The target is a DUF4373 domain-containing protein from Pseudomonadota, possibly just one domain of it. Its binding site runs along a mostly helical surface and onto a loop near the C-terminus.

Target sequence: MDEYNKNRKDIHILNGKLFYNIEIFGDYLAQREKYKSHKGLDAVHFYLVCKYGWLPSVARSLSFDDLNFLLAEEMHGWTLPPEAR

Starting minibinder, 92 residues: MKKEKLLRKAINEAMEILRKLEKFEDKPGAYILLLWYILKALKEAGRKNPEKLFKKMKKFIDEDDDFDEEERKELKKQYKKFKKAIKKVRKN

Predicted structure:
């Protein structure tokens, strides 16, 4: 019982870390691309819309697996701003 | 019960990978990518063979310019422990 709950809790924590870091990457994209109206995950979606010419609904339906595939090359060399740490 | 204990070990090894990354200077891209592979491997551990994921993790650790040689060595050691732990979850 405690093993099952601890495992479940820790997996939720790890997923939360992933979501946070993707949002911070979206903030980096927004700064780099000079978006005034987009940040976080919204900026990630907008970037992909602009890059590939997709409808926003396509970008918003992407799984995190799809996002990783599409953005892995962009993530190399990226550093967090101090306030996000 | 036994599968949960094996999963516990795999999660502990995964957290060690992330702890090493947190000690390395500010590598958020590497953190996201490896965390992503870790979560996919944990999610699929009892269901699918994650060899393609392990290949991608290994290639990333071996080849990414963000890591120095000491960092690669530490990550590779923890990666092997995580891989072994996931394979045990799969077989049980």
């Amino acid at each position: 019982m405690d093993e099952y709950n601890k495992n479940r809790k820790d997996i939720h924590i790890l997923n939360g870390k992933l979501f946070y870091n993707i949002e911070i990457f979206g903030d980096y994209l927004a700064q780099r691309e000079k978006y005034k109206s987009h940040k976080g995950l919204d900026a990630v979606h907008f970037y992909l819309v602009c890059k590939y010419g997709w409808l926003p609904s396509v970008a918003r339906s992407l799984s995190f697996d799809d996002l990783n595939f599409l953005l892995a090359e962009e993530m190399h060399g990226w550093t967090l701003p101090p306030e996000a740490r | 019960m036994k599968k949960e204990k094996l999963l516990r070990k795999a999660i502990n090894e995964a957290m060690e990978i992330l702890r090493k990354l947190e000690k390395f200077e500010d590598k958020p891209g590497a953190y996201i990518l490896l965390l992503w592979y870790i979560l996919k491997a944990l999610k699929e551990a009892g269901r699918k063979n994650p060899e393609k994921l392990f290949k991608k993790m290994k290639k990333f650790i071996d080849e990414d310019d963000d890591f120095d040689e000491e960092e690669r060595k530490e990550l590779k050691k923890q990666y092997k422990k995580f891989k072994k732990a996931i394979k045990k979850v799969r077989k049980n």

All structures and outcomes here are model predictions, so experiments might disagree. Mutations are always in the binder, and each step is compared with the current lead, initially the starting design.

## Step 1: Positions 8 and 26

Problem: Does R8Q with D26G enhance binding?

Solution: No, predicted binding is about unaltered, so the lead stays. On helix 1, Gln8 replaces arginine's salt bridge to target Asp10 with a hydrogen bond, perhaps an adequate substitute. In the following loop, Gly26 gives up a hydrogen bond to the target's Leu80 backbone.

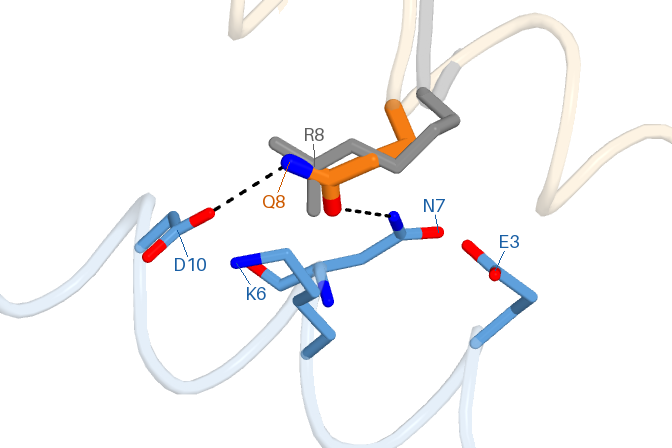
R8Q near target Glu3, Lys6, Asn7 and Asp10, with the old side chain gray, the new one orange and target residues blue. In every panel, a dashed line is a polar contact in that particular model; the text goes by what most predictions agree on, which may be fewer bonds.

## Step 2: Positions 4 and 8

Problem: Up, down or flat: how do E4D and R8Q affect binding?

Solution: Flat, as modelled, and neither is kept. The shorter Asp4, on helix 1, loses one hydrogen bond to target Asn7 but retains the backbone one. Gln8 again bonds to target Asp10.

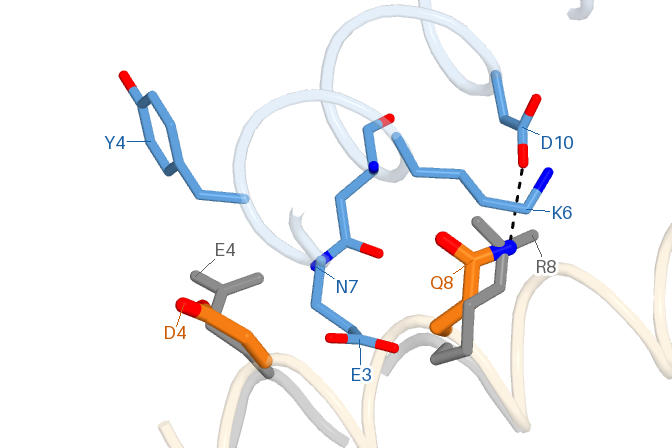
R8Q and E4D near target Tyr4, Asn7 and Asp10.

## Step 3: Positions 11, 35 and 40

Problem: What verdict would you give I11G, L35F and K40S?

Solution: Very unfavourable; predicted binding plunges. The model cannot place this variant reliably. In the lead, Ile11 rests against target Asn7, Asp10 and Ile11. On helix 2, Leu35 meets target Leu14, Lys17 and Leu18, while Lys40 pairs with target Asp65. Disturbing any of these could be responsible.

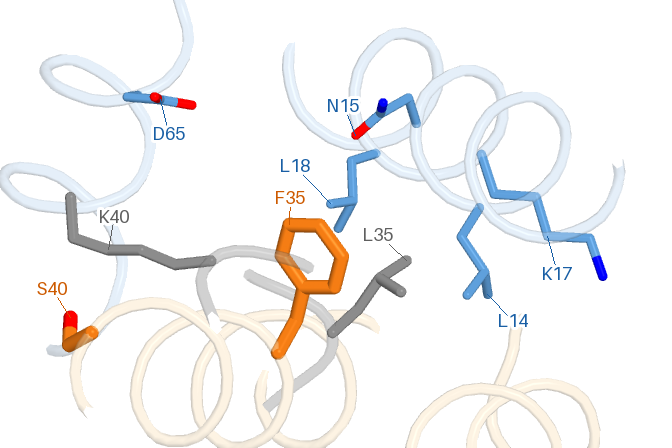
L35F and K40S near target Leu14, Leu18 and Asp65.

## Step 4: Positions 4 and 26

Problem: Is E4A with D26E likely to gain or lose affinity?

Solution: Likely neither, and the lead stands. Ala4 leaves target Tyr4 but keeps its backbone bond to Asn7, while Glu26 only grazes target Trp78 and Thr79. Both original side chains appear dispensable.

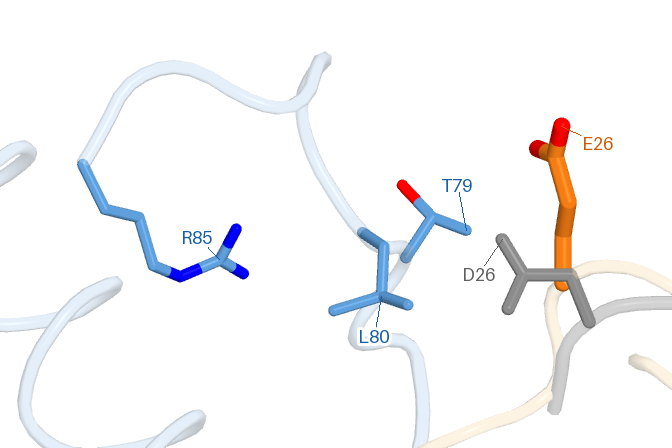
D26E near target Thr79, Leu80 and Arg85.

## Step 5: Positions 22, 26 and 28

Problem: What are E22K, D26E and P28Q likely to do to binding?

Solution: Likely diminish it. Early in helix 2, Gln28 gains a hydrogen bond to target Asn21 but loses proline's packing against Trp78. On helix 1, Lys22 makes no lasting contact, possibly repelled by target Lys17. Glu26, tolerated before, is less suspect.

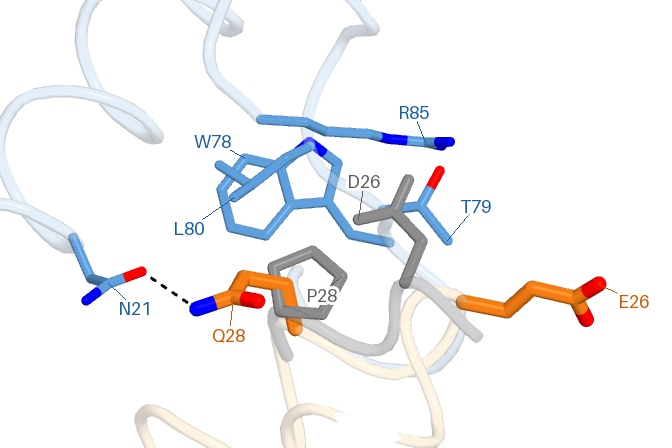
P28Q and D26E near target Asn21, Trp78 and Leu80.

## Step 6: Positions 8 and 39

Problem: Report the expected outcome of R8K with L39F.

Solution: Likely severely impaired, with no dependable binding pose. Lysine preserves the charge that Arg8 offers target Asp10. Leu39, on helix 2, fits against target Leu14, Asn15 and Leu18, where a bulky ring may lack room.

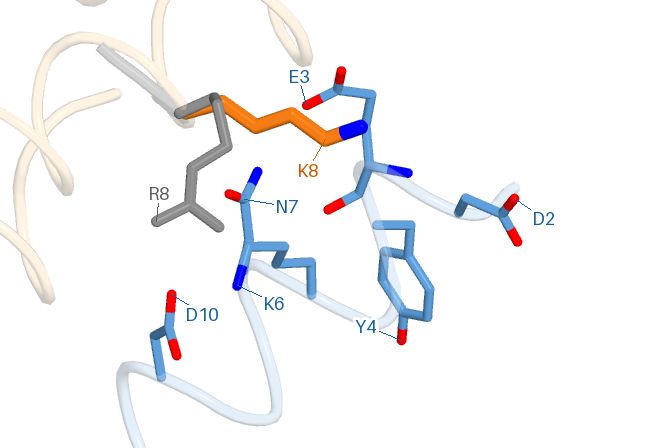
R8K, laid onto the earlier design's pose, near target Lys6, Asn7 and Asp10.

## Step 7: Positions 4, 28 and 32

Problem: Do E4D, P28D and I32V enhance binding?

Solution: Yes, predicted binding improves, and all three enter the lead. Asp28 keeps proline's packing on the target loop, adding a salt bridge to Arg85 and a hydrogen bond to the Leu80 backbone. On helix 2, the smaller Val32 still touches target Asn21 and Met75 but releases Trp78, which now bonds backbone to backbone with binder Gly29. Asp4 behaves much as before. The loop contacts plausibly explain the gain, though no mutation is isolated.

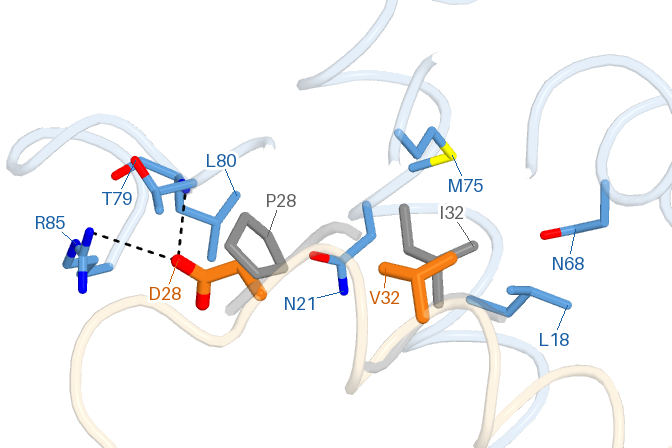
I32V and P28D near target Asn21, Met75, Leu80 and Arg85.

## Step 8: Positions 35 and 66

Problem: Up, down or flat for L35V with D66T?

Solution: Sharply down, in the prediction. Val35 scarcely reaches target Leu14 and Leu18, suggesting that leucine's length matters. Loop position 66 only brushes target His76 with either side chain.

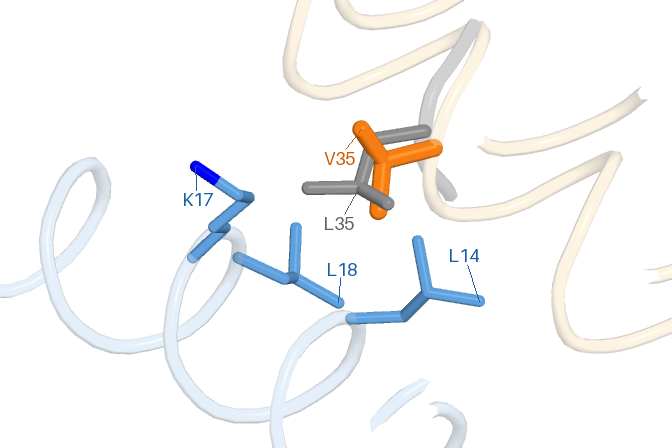
L35V near target Leu14, Lys17 and Leu18.

## Step 9: Positions 36 and 64

Problem: What is the verdict on W36N with D64Y?

Solution: Favourable; predicted binding rises, and both are carried forward. On helix 2, Asn36 retains tryptophan's contact with target Leu18 and adds hydrogen bonds to Asn68 and the Phe64 backbone. This partly polar patch may suit a small amide. Binder loop residue Tyr64 lies against target His76, without aspartate's hydrogen bond. Either mutation could drive the gain.

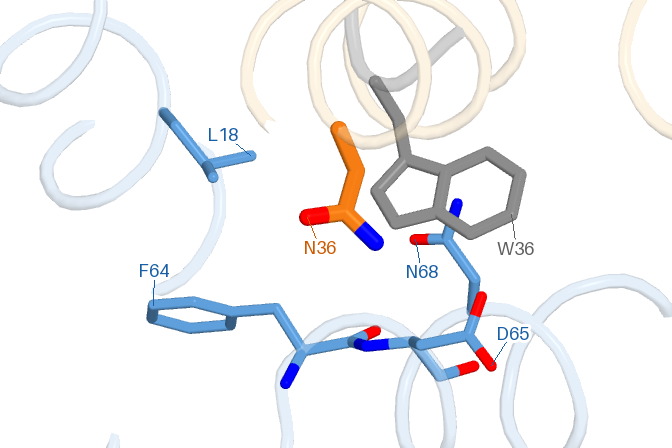
W36N near target Leu18, Phe64, Asp65 and Asn68.

## Step 10: Positions 11 and 35

Problem: Assess whether I11L with L35K gains or loses affinity.

Solution: It likely loses a great deal, and no trustworthy pose emerges. Lys35 would put a positive charge among target Leu14, Leu18 and the like-charged Lys17. Leu11 might also fit target Asn7 and Ile11 less well.

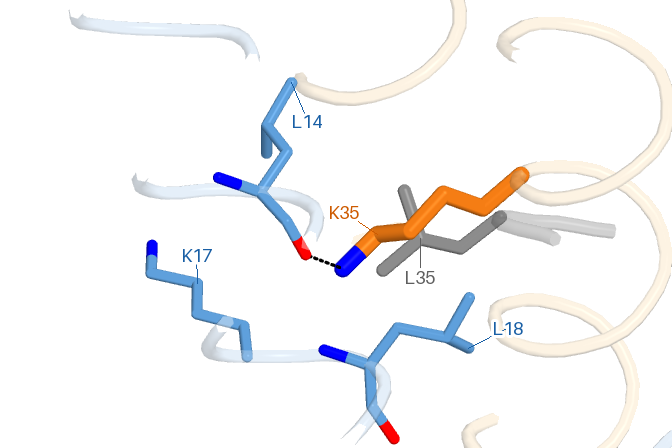
L35K near target Leu14, Lys17 and Leu18.

## Step 11: Positions 27 and 39

Problem: What are K27Q and L39G likely to do?

Solution: Likely weaken binding greatly. Gly39 abandons leucine's packing on target Leu14, Asn15 and Leu18, and glycine can also destabilize a helix. Loop position 27 merely skims target Trp78 either way, so it probably matters less.

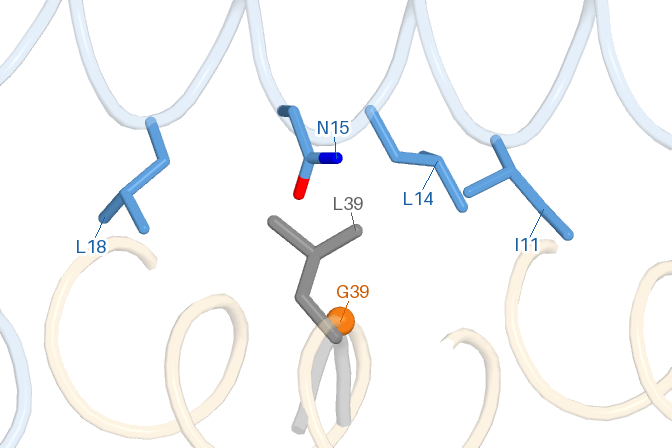
L39G near target Leu14, Asn15 and Leu18.

## Step 12: Positions 28 and 33

Problem: What outcome is expected from D28E with L33M?

Solution: Likely impaired binding. Glu28 keeps the salt bridge to target Arg85 but loses hydrogen bonds to Thr79 and the Trp78 backbone, so charge alone may not suffice. On helix 2, Met33 loses leucine's contact with target Met75 and a backbone bond to Asn68.

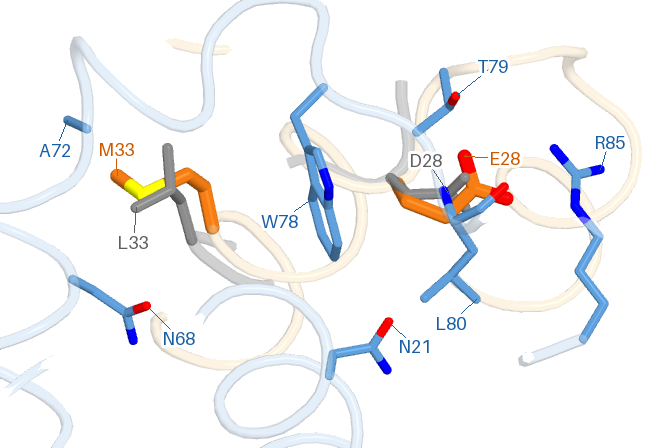
D28E and L33M near target Asn68, Trp78, Thr79 and Arg85.

## Step 13: Positions 35, 43 and 66

Problem: Do L35I, K43M and D66G enhance binding?

Solution: No, they greatly reduce predicted binding. Ile35 still meets target Leu14 and Leu18 but misses Lys17. Met43, on helix 2, cannot make lysine's hydrogen bond to target Asn15, and Gly66 lets go of target His76 and Gly77. The damage may be shared.

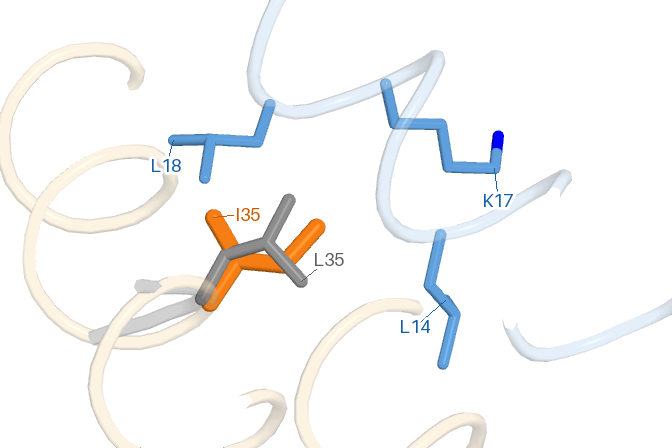
L35I near target Leu14, Lys17 and Leu18.

## Step 14: Positions 4 and 26

Problem: Up, down or flat for D4N with D26E?

Solution: Flat in the model, so the lead is unchanged. Asn4 reproduces aspartate's contacts with target Tyr4 and Asn7, suggesting the charge is unnecessary. Glu26 settles against target Thr79 without evident benefit.

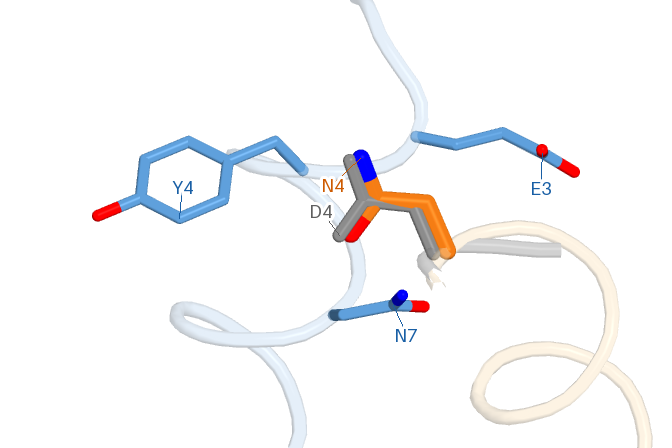
D4N near target Glu3, Tyr4 and Asn7.

## Step 15: Positions 11, 39 and 40

Problem: How would you judge I11Y, L39A and K40D?

Solution: Strongly unfavourable for predicted binding. Tyr11 leaves target Asn7 and Ile11 for Asp10, Ala39 hardly reaches target Leu14 and Asn15, and Asp40 sits near the like-charged target Asp65. Lost packing and repulsion probably combine.

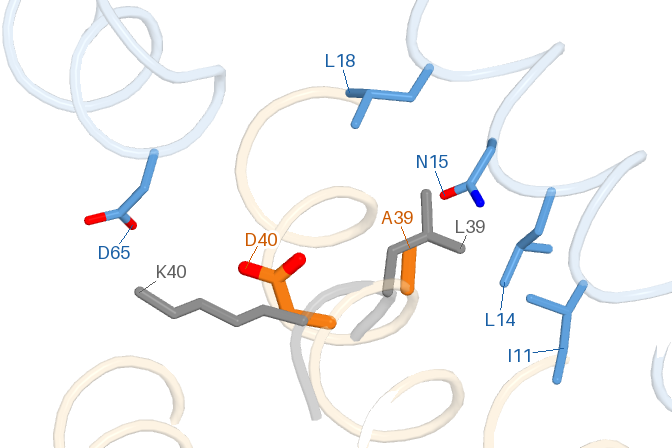
L39A and K40D near target Leu14, Asn15 and Asp65.

## Step 16: Positions 31 and 32

Problem: Is Y31S with V32A likely to gain or lose affinity?

Solution: Likely to lose heavily. Ala32 keeps target Asn21 but loses Met75, and binder Asp28 loses its salt bridge to target Arg85. Ser31 drops tyrosine's faint contact with target Lys17 and Asn21. Shrinking both neighbours may leave helix 2 poorly supported.

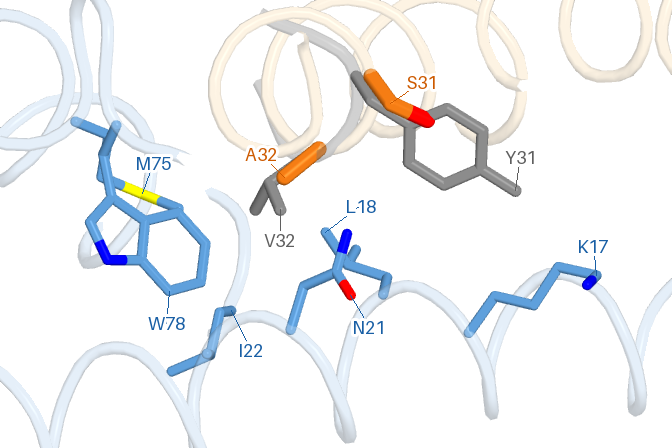
V32A and Y31S near target Lys17, Asn21 and Met75.

## Step 17: Positions 4 and 22

Problem: What are D4E and E22L likely to do?

Solution: Likely diminish binding. Glu4 regains a hydrogen bond to target Asn7, but Leu22 forfeits glutamate's salt bridge to target Lys17. Since position 4 has been tolerant, that bridge is the likelier cause.

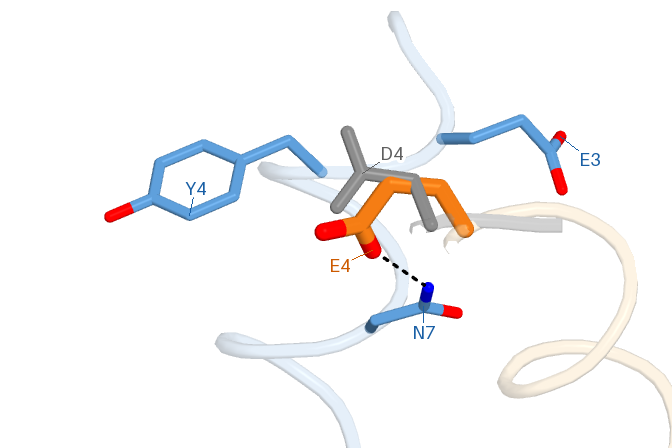
D4E near target Glu3, Tyr4 and Asn7.

## Step 18: Positions 26 and 66

Problem: Report the expected outcome of D26G with D66L.

Solution: Likely improved, and both join the lead. Leu66 gives up aspartate's hydrogen bonds to target His76 and Gly77 but still packs against the histidine. Binder Asp65 and Tyr64 now bond to that His76 and the Gly77 backbone, respectively. Gly26, like its predecessor, hardly touches the target. The rearranged loop contacts may help, though the two mutations cannot be separated.

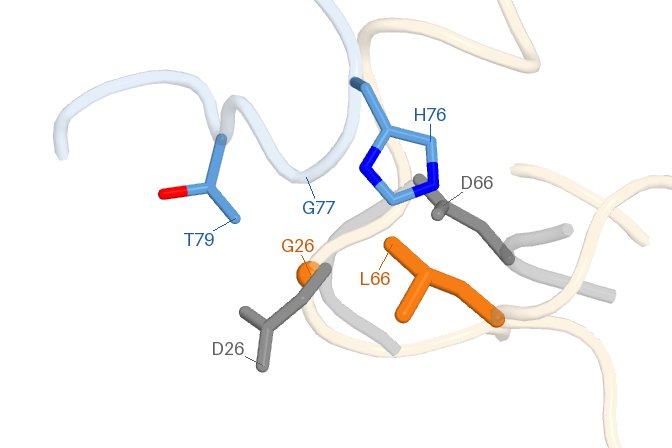
D66L and D26G near target His76, Gly77 and Thr79.

## Step 19: Positions 5 and 66

Problem: Does K5E with L66Y enhance binding?

Solution: No, predicted binding falls. On helix 1, Glu5 largely loses lysine's contact with target Glu3, perhaps through repulsion. The larger Tyr66 touches target His76 and Gly77, but binder Asp65 loses its hydrogen bond to that histidine.

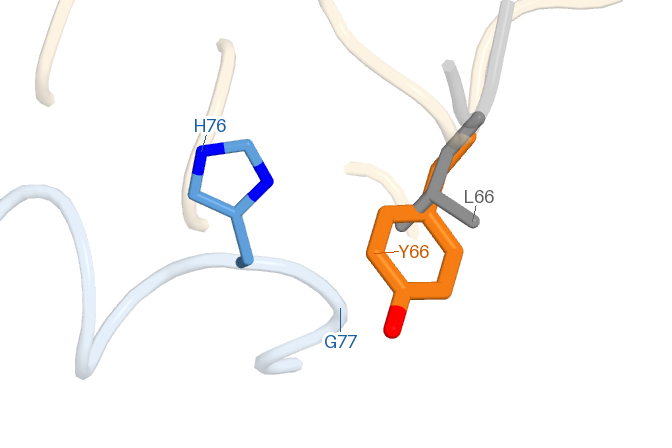
L66Y near target His76 and Gly77.

## What this target wants

The best design comes from step 18 and carries E4D, D26G, P28D, I32V, W36N, D64Y and D66L. It is predicted to bind far better than the start, with a confidently modelled interface.

Final sequence: MKKDKLLRKAINEAMEILRKLEKFEGKDGAYVLLLNYILKALKEAGRKNPEKLFKKMKKFIDEYDLFDEEERKELKKQYKKFKKAIKKVRKN

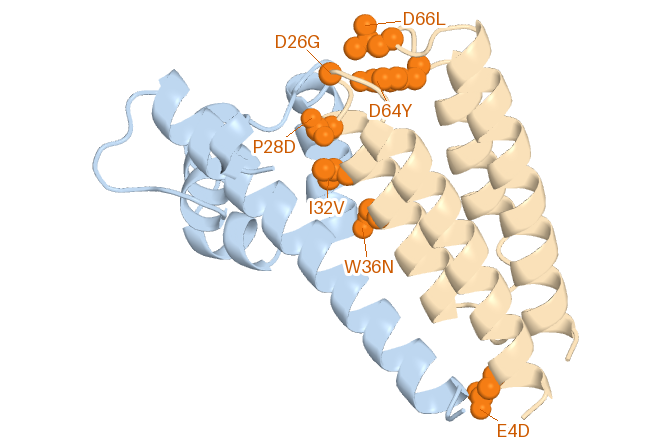
The final complex, with the target pale blue, the binder pale orange and side chains that differ from the start as orange spheres.

The predictions favor leucines at binder positions 35 and 39, against target Leu14 and Leu18, with Ile11 alongside. Every variant altering these fares far worse, although always with other mutations present.

Around that hydrophobic centre, they favor Asp28 against the target's Trp78 to Leu80 stretch and Arg85, Val32 against target Met75, and a small polar Asn36 beside target Asn68. The binder's Tyr64, Asp65 and Leu66 combine packing with hydrogen bonds at target His76 and Gly77. Positions 4 and 26 look forgiving.

The predictions also favor complementary charges: binder Glu22 facing target Lys17, Lys40 facing target Asp65, and Lys5 near target Glu3. They argue against reversing those charges, shrinking positions 31 and 32 together, or changing the size, branching or polarity of the central leucines.